Side-chain swaps in an antibody Fv against a Schistosomatidae dynein light chain

Target, dynein light chain: MPDDQTKIIMAYMPKDMENNAINWFTEAYSTYTTFKDMADYLKQKFDHIYGRNWQCVIGRDFESSITHLDNNLIYFYSKSLEILLFKTAY

Starting Fv, numbered sequentially along each chain: VH: DVKLVESGGGLVKLGGSLKLSCAASGFTFSDYAMSWVRQTPEKRLELVAVIFPSGEQKYYPDTVKGRFTISRDNAQNTLYLQMSSLKSEDTALYYCARLDINELEALDYWGQGTTLTVSS VL: DVVMTQTPLSLPVSLGDQASISCRSSQSLELFDGINYVHWYLQKPGQSPKLLIYKASNRFSGVPDRFSGSGSGTDFTLKISRVEAEDLGVYFCSQFYEYPFTFGGGTKLEIK

The two are predicted to dock like this:
């Protein structure tokens, strides 16, 4: 079911950052037409606000194996897309 | 009205430690990121540290990383800066400043500052 | 780190003059959203810095309309259309594009 509801699959970050990830994704979705541009926007916004080395993956069907800094990961479903956003050391 | 009042500055010897405090009022403290910015004797402004609303995320420039710790007490509306291994270049006027991360994305209100002098 | 270079270092004026202060960054300060993350502050004598202009051209609450900011990319300008005595002090530009946020060296606006 395509809906406006966001489902958090996994969240290892403070609530205020979690809310910003969801809100800024919603802005990106309404502004850009490609997943690449949406991911670029979300990554750049997190780098700008929270410091560098954020990574963002947006798609409909992917698997991942990644290393992330503690308390710097969110994986959520929104607008029929999966969004993985996390910070690395380098 | 937003009000930020720093305290705890003083004279400290090289290698010493000091803790600064900033009392905040006039806004919902726990909704805002907070920062310390210092002004050197040459009047240059430098970011010292940032702490995000929950207190769990922090940023330090390389010049102070490992020596300074920013923290906050959201129940007491207070920001702190614990400084250690102090160097002569840490001599400055230290400002507490509020960081609006959602709309302005800028340091919008600053305190009056508290002076740290590091002597040999 | 992004270097912010201000010119002039000192700007002597008569009251009522127009004043113009330049700030140049070592890299573009325009984020993917098209916004330039440059801010301007005024530090009056004996006071802390106060925000004047944010995101290159937006006046902060309570800032008179004689202050205007402009520019994009790497070149930014603050203009004061008619300088008043309360405008005297040191003006700083700053970039909040990337960490560490950095400041220009300041421009002192003073009476001729």

All structures and binding outcomes here were computed, and none was checked by experiment.

The first mutant changed VL tyrosine 97 to phenylalanine. The tyrosine's backbone had hydrogen-bonded to target His48. With this swap, predicted binding came out about equal to the starting design, which remained the current lead. The bond survived, as it did not involve the hydroxyl.

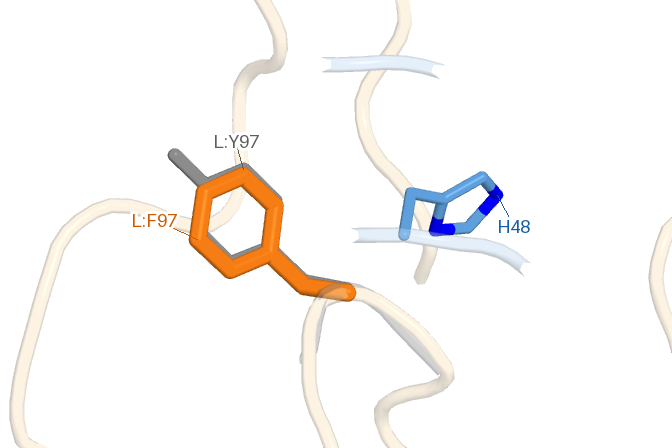
VL tyrosine 97 to phenylalanine by target His48, with the old side chain gray, the new one orange and target residues blue. Only one of the repeated predictions is pictured each time, with dashes for its possible hydrogen bonds; the description keeps to bonds found in a majority of the models.

Next came VL phenylalanine 101 to tyrosine, where the ring had only grazed target His48. This mutant was a stronger predicted binder and became the current lead. Tyr101 hydrogen-bonded to the His48 backbone, so the added hydroxyl probably turned a marginal contact into an anchor. VL Leu31 and Asp33 also gained packing on target Gln44 and Tyr41, respectively, while VH Ser54 left target Pro14.

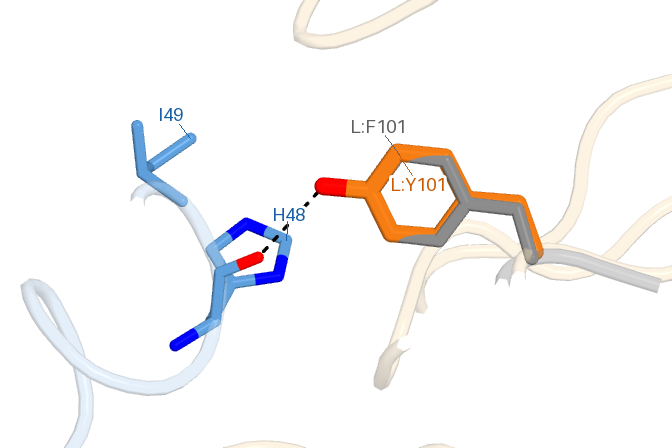
VL phenylalanine 101 to tyrosine by target His48 and Ile49.

Three swaps went in together: VH asparagine 102 to aspartate, VL phenylalanine 32 to leucine and VL tyrosine 101 to arginine. On the target, the asparagine had bonded to Asn20, the phenylalanine had covered Tyr32, Asp37, Asp40, Tyr41 and Gln44, and the tyrosine had held the His48 backbone. The prediction flagged an affinity loss. Arginine kept the backbone bond and leucine covered a smaller patch, but aspartate made no lasting contact. Losing Asn20 may have mattered, though no swap was isolated.

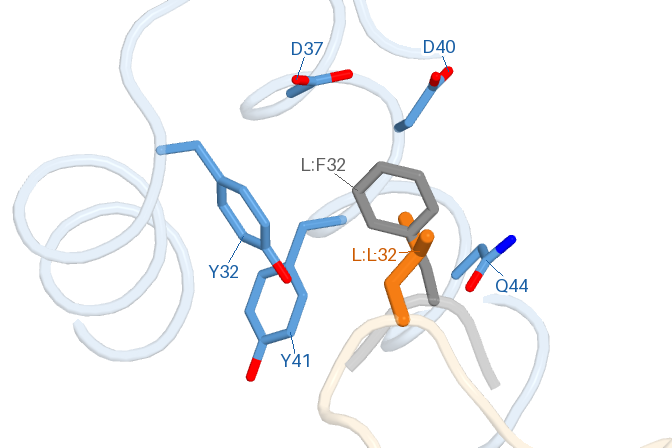
VL phenylalanine 32 to leucine by target Tyr32, Asp40, Tyr41 and Gln44.

Another mutant combined VL leucine 31 to tyrosine, phenylalanine 32 to tyrosine and glutamate 98 to leucine. Leu31 had rested on target Gln44 and His48, Phe32 had covered the same patch as before, and Glu98 had formed a salt bridge with target Arg52. The computed binding verdict was strongly unfavorable. Both tyrosines made new hydrogen bonds, but position 31 left His48 and the salt bridge vanished. Those losses plausibly outweighed the additions.

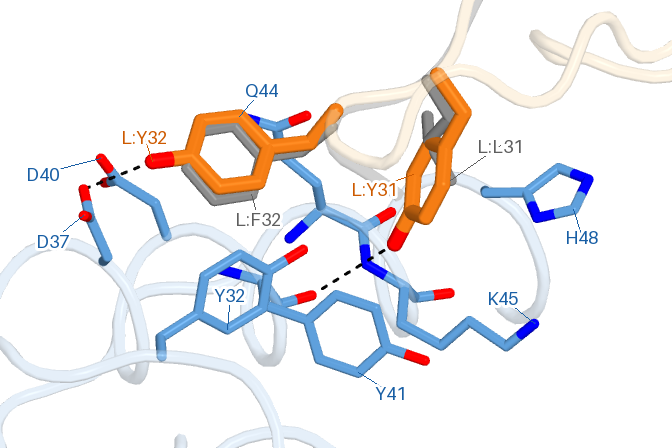
VL leucine 31 and phenylalanine 32, each to tyrosine, by target Asp37, Tyr41, Gln44 and Lys45.

VH glutamate 56 to aspartate was paired with VH isoleucine 101 to phenylalanine. The glutamate had lain on target Pro14 and bonded to Asn71, and the isoleucine had packed against target Ile49. With this pair, predicted binding came out much weaker than for the current lead. Aspartate, one carbon shorter, hardly reached either partner, while phenylalanine still met Ile49. Lost reach was a likely cause, although the bulkier ring could have contributed.

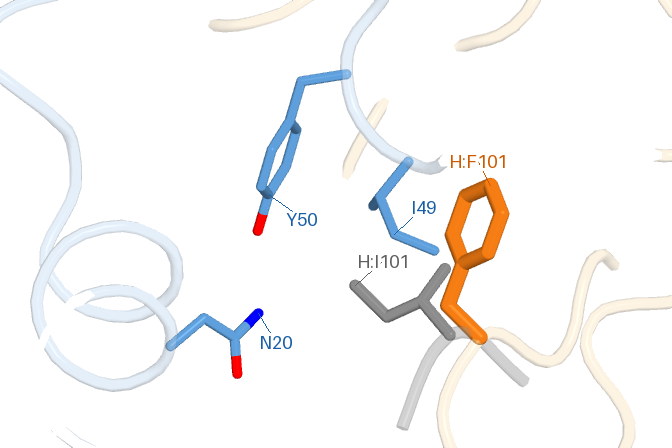
VH isoleucine 101 to phenylalanine by target Asn20, Ile49 and Tyr50.

VH asparagine 102 to tryptophan replaced the partner of target Asn20. As a variant of the current lead, it was a weaker binder in the model. The indole only brushed Asn20, suggesting that bulk could not substitute for a well-placed amide.

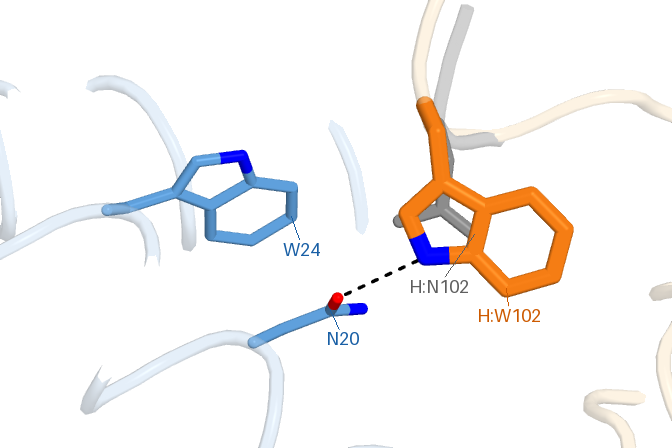
VH asparagine 102 to tryptophan by target Asn20 and Trp24.

VL phenylalanine 32 to leucine returned alongside VL tyrosine 37 to glutamate. The phenylalanine had spanned the patch around target Tyr41, and the tyrosine had leaned on target His48. The prediction flagged an affinity gain, and this became the current lead. Leu32 packed on target Asp40 and Gln44, kept a backbone bond to Gln44 and added one to target Tyr32. Glu37 stayed against His48. VH Ile101 gained target Tyr50 and VH Ser54 regained Pro14, though VL Tyr97 lost its His48 bond. Smaller side chains may have let the Fv settle better, but the credit belonged to the pair.

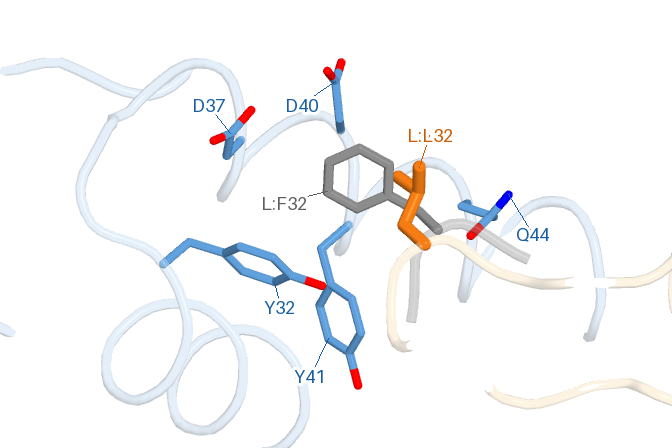
VL phenylalanine 32 to leucine by target Tyr32, Asp37, Asp40, Tyr41 and Gln44.

VL glutamate 37 to leucine was then combined with VL tyrosine 97 to asparagine. The glutamate had packed on target His48, and the tyrosine had by now only skimmed His48 and Gln44. For this pair, the modelled binding verdict was very unfavorable. Local contacts changed little and did not explain the drop. Farther away, contacts shifted, with VH Glu56 losing target Asn71 and VH Ile101 losing Tyr50.

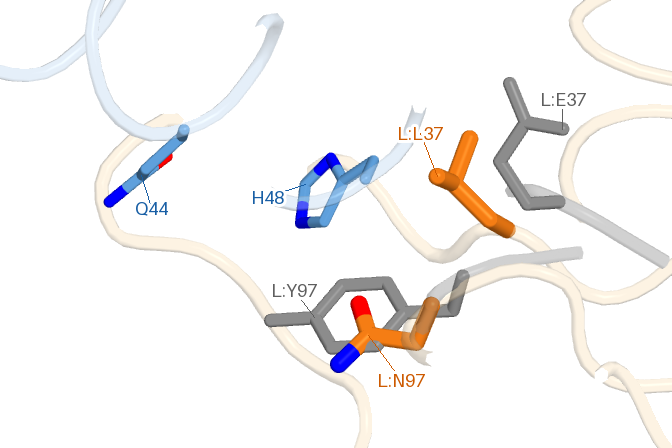
VL glutamate 37 to leucine and tyrosine 97 to asparagine by target Gln44 and His48.

VL aspartate 33 to leucine altered a residue that had rested on target Tyr41. With this swap, predicted binding came out weaker than for the current lead. Leucine touched more of the target, adding Thr31 and Tyr32, but VL Glu98 and Tyr99 both lost their bonds to target Arg52. The extra packing may have pulled the Fv away from that arginine.

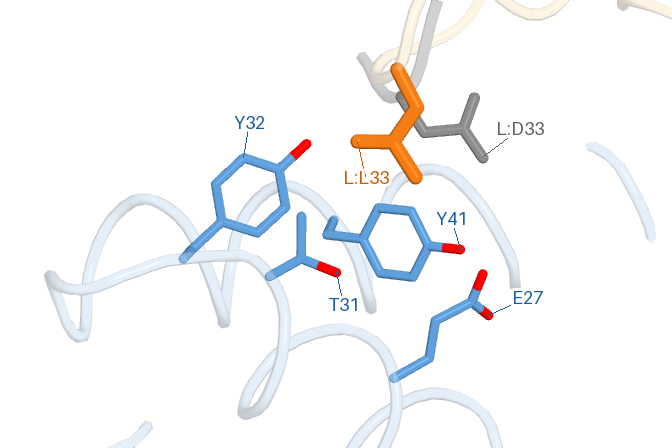
VL aspartate 33 to leucine by target Thr31, Tyr32 and Tyr41.

VH asparagine 102 to phenylalanine again changed the residue bonded to target Asn20. This mutant was a far weaker predicted binder than the current lead. The ring found no stable contact, and neighboring VH Ile101 lost target Tyr50. Aspartate, tryptophan and phenylalanine had all dropped the Asn20 bond, which pointed to a need for a small, neutral partner able to hydrogen-bond.

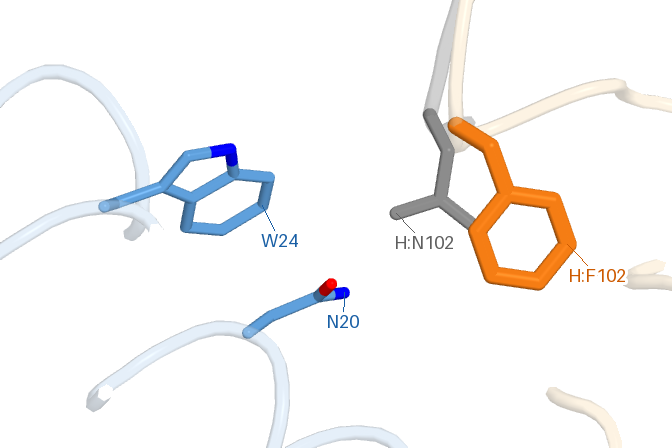
VH asparagine 102 to phenylalanine by target Asn20 and Trp24.

VL leucine 32 to glutamate changed the side chain lying on target Asp40 and Gln44. The calculation flagged a large affinity loss. Glutamate bonded to the backbone of target Tyr41, but its charge sat close to target Asp37 and Asp40. Repulsion was the likely cost, and more distant contacts with target Pro14, Tyr50 and Arg52 were lost too.

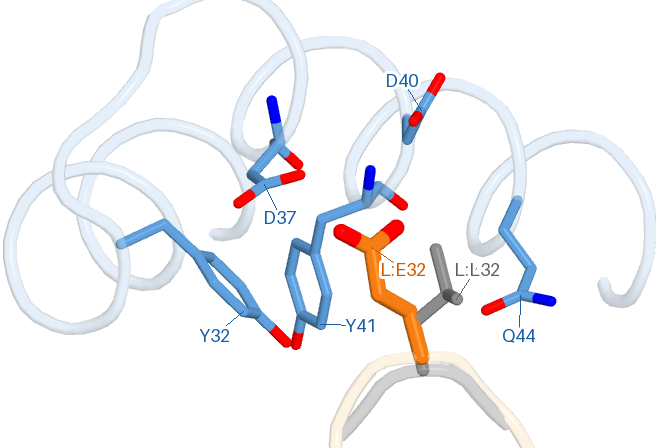
VL leucine 32 to glutamate by target Asp37, Asp40 and Tyr41.

One mutant carried VH phenylalanine 52 to tyrosine, VH isoleucine 101 to lysine and VL phenylalanine 96 to tryptophan. Both VH residues had packed on target Ile49 and Tyr50, and the VL residue's backbone had bonded to target His48. The predicted binding verdict was heavily unfavorable. The model could not place the Fv reliably, so no new contacts could be read. Charge on a hydrophobic patch was one possible cause, and crowding by larger rings was another.

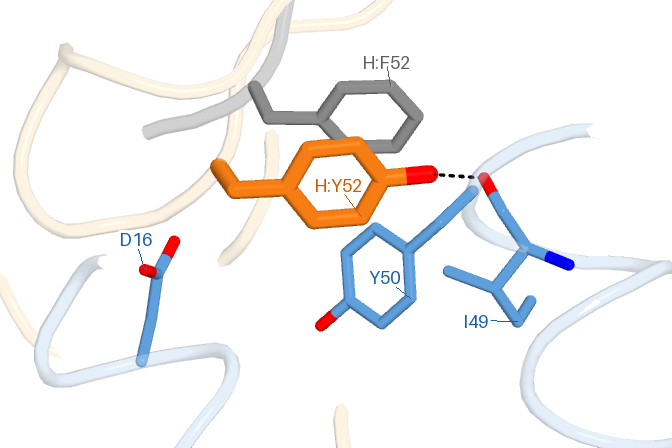
VH phenylalanine 52 to tyrosine by target Asp16, Ile49 and Tyr50.

VL tyrosine 99 to isoleucine replaced a residue that had lain across target Ile49, Tyr50 and Gly51 and bonded to Ile49 and Arg52. With isoleucine, computed binding came out much weaker than for the current lead. The shorter, branched side chain scarcely met that stretch, and VH Glu56 lost target Pro14 and Asn71. Tyrosine's broad ring and hydroxyl probably helped seat the whole Fv.

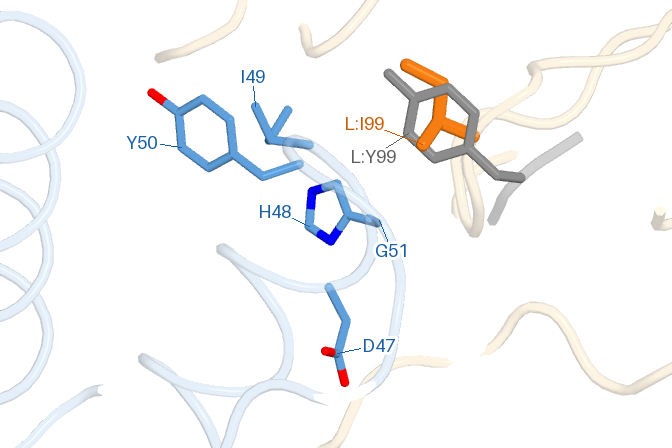
VL tyrosine 99 to isoleucine by target His48, Ile49, Tyr50 and Gly51.

VL leucine 31 to methionine, phenylalanine 96 to methionine and glutamate 98 to aspartate were made together. On the target, these residues had respectively packed on Gln44 and His48, bonded through the backbone to His48, and paired with Arg52. This mutant was a stronger predicted binder and became the current lead. All those contacts persisted, and VL Tyr99 added packing on His48. Flexible methionines and a shorter acid may have allowed a closer fit, but their separate effects were unresolved.

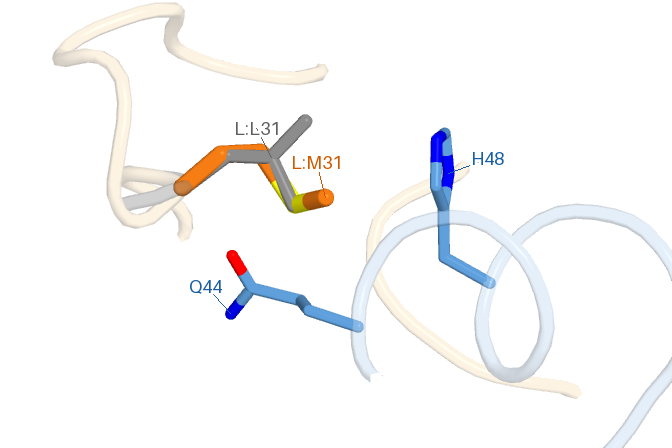
VL leucine 31 to methionine by target Gln44 and His48.

VH leucine 107 to methionine was tried with VL valine 38 to leucine. Neither residue had consistently touched the target. The prediction flagged little change in affinity, and the current lead stood. The replacements made no steady contact either, as suited mild swaps outside the interface.

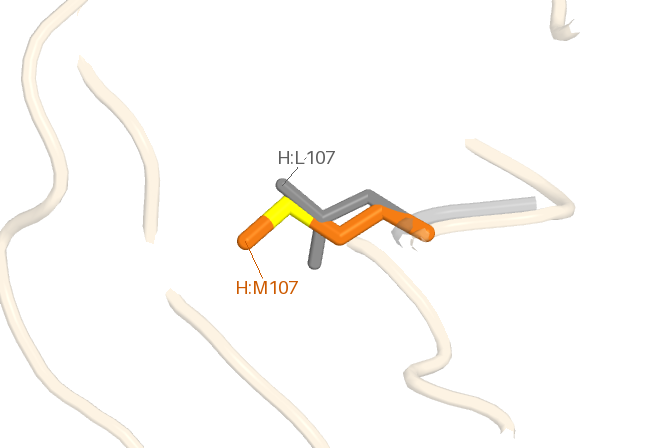
VH leucine 107 to methionine, with no target residue near enough to show.

The best design overall carried VL Met31, Leu32, Glu37, Met96, Asp98 and Tyr101 with an unchanged VH. It was predicted to bind far better than the start, with a confidently modelled interface.

Final Fv: VH: DVKLVESGGGLVKLGGSLKLSCAASGFTFSDYAMSWVRQTPEKRLELVAVIFPSGEQKYYPDTVKGRFTISRDNAQNTLYLQMSSLKSEDTALYYCARLDINELEALDYWGQGTTLTVSS VL: DVVMTQTPLSLPVSLGDQASISCRSSQSLEMLDGINEVHWYLQKPGQSPKLLIYKASNRFSGVPDRFSGSGSGTDFTLKISRVEAEDLGVYFCSQMYDYPYTFGGGTKLEIK

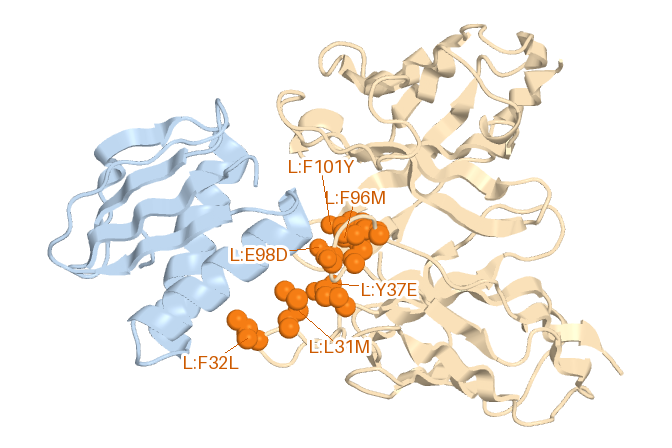
The final complex, with the target pale blue, the Fv pale orange and side chains changed from the start as orange spheres.

The predictions favored a binder centered on target His48 through Arg52. That stretch took tyrosines at VL 99 and 101 for backbone hydrogen bonds, hydrophobic VH Phe52 and Ile101 on Ile49 and Tyr50, and an acid at VL 98 for Arg52. VH Glu105, never varied, held target Lys45 and His48. At the edges, the model preferred VH Asn102 for target Asn20, the long VH Glu56 for Asn71, and aspartate over leucine at VL 33. Methionine at VL 31 and 96, leucine at VL 32 and glutamate at VL 37 were favored as parts of combinations. The changes to avoid were negative charge near target Asp37 and Asp40, aromatic bulk at VH 102, loss of the VL 99 tyrosine, and extra contacts gained at the expense of Arg52.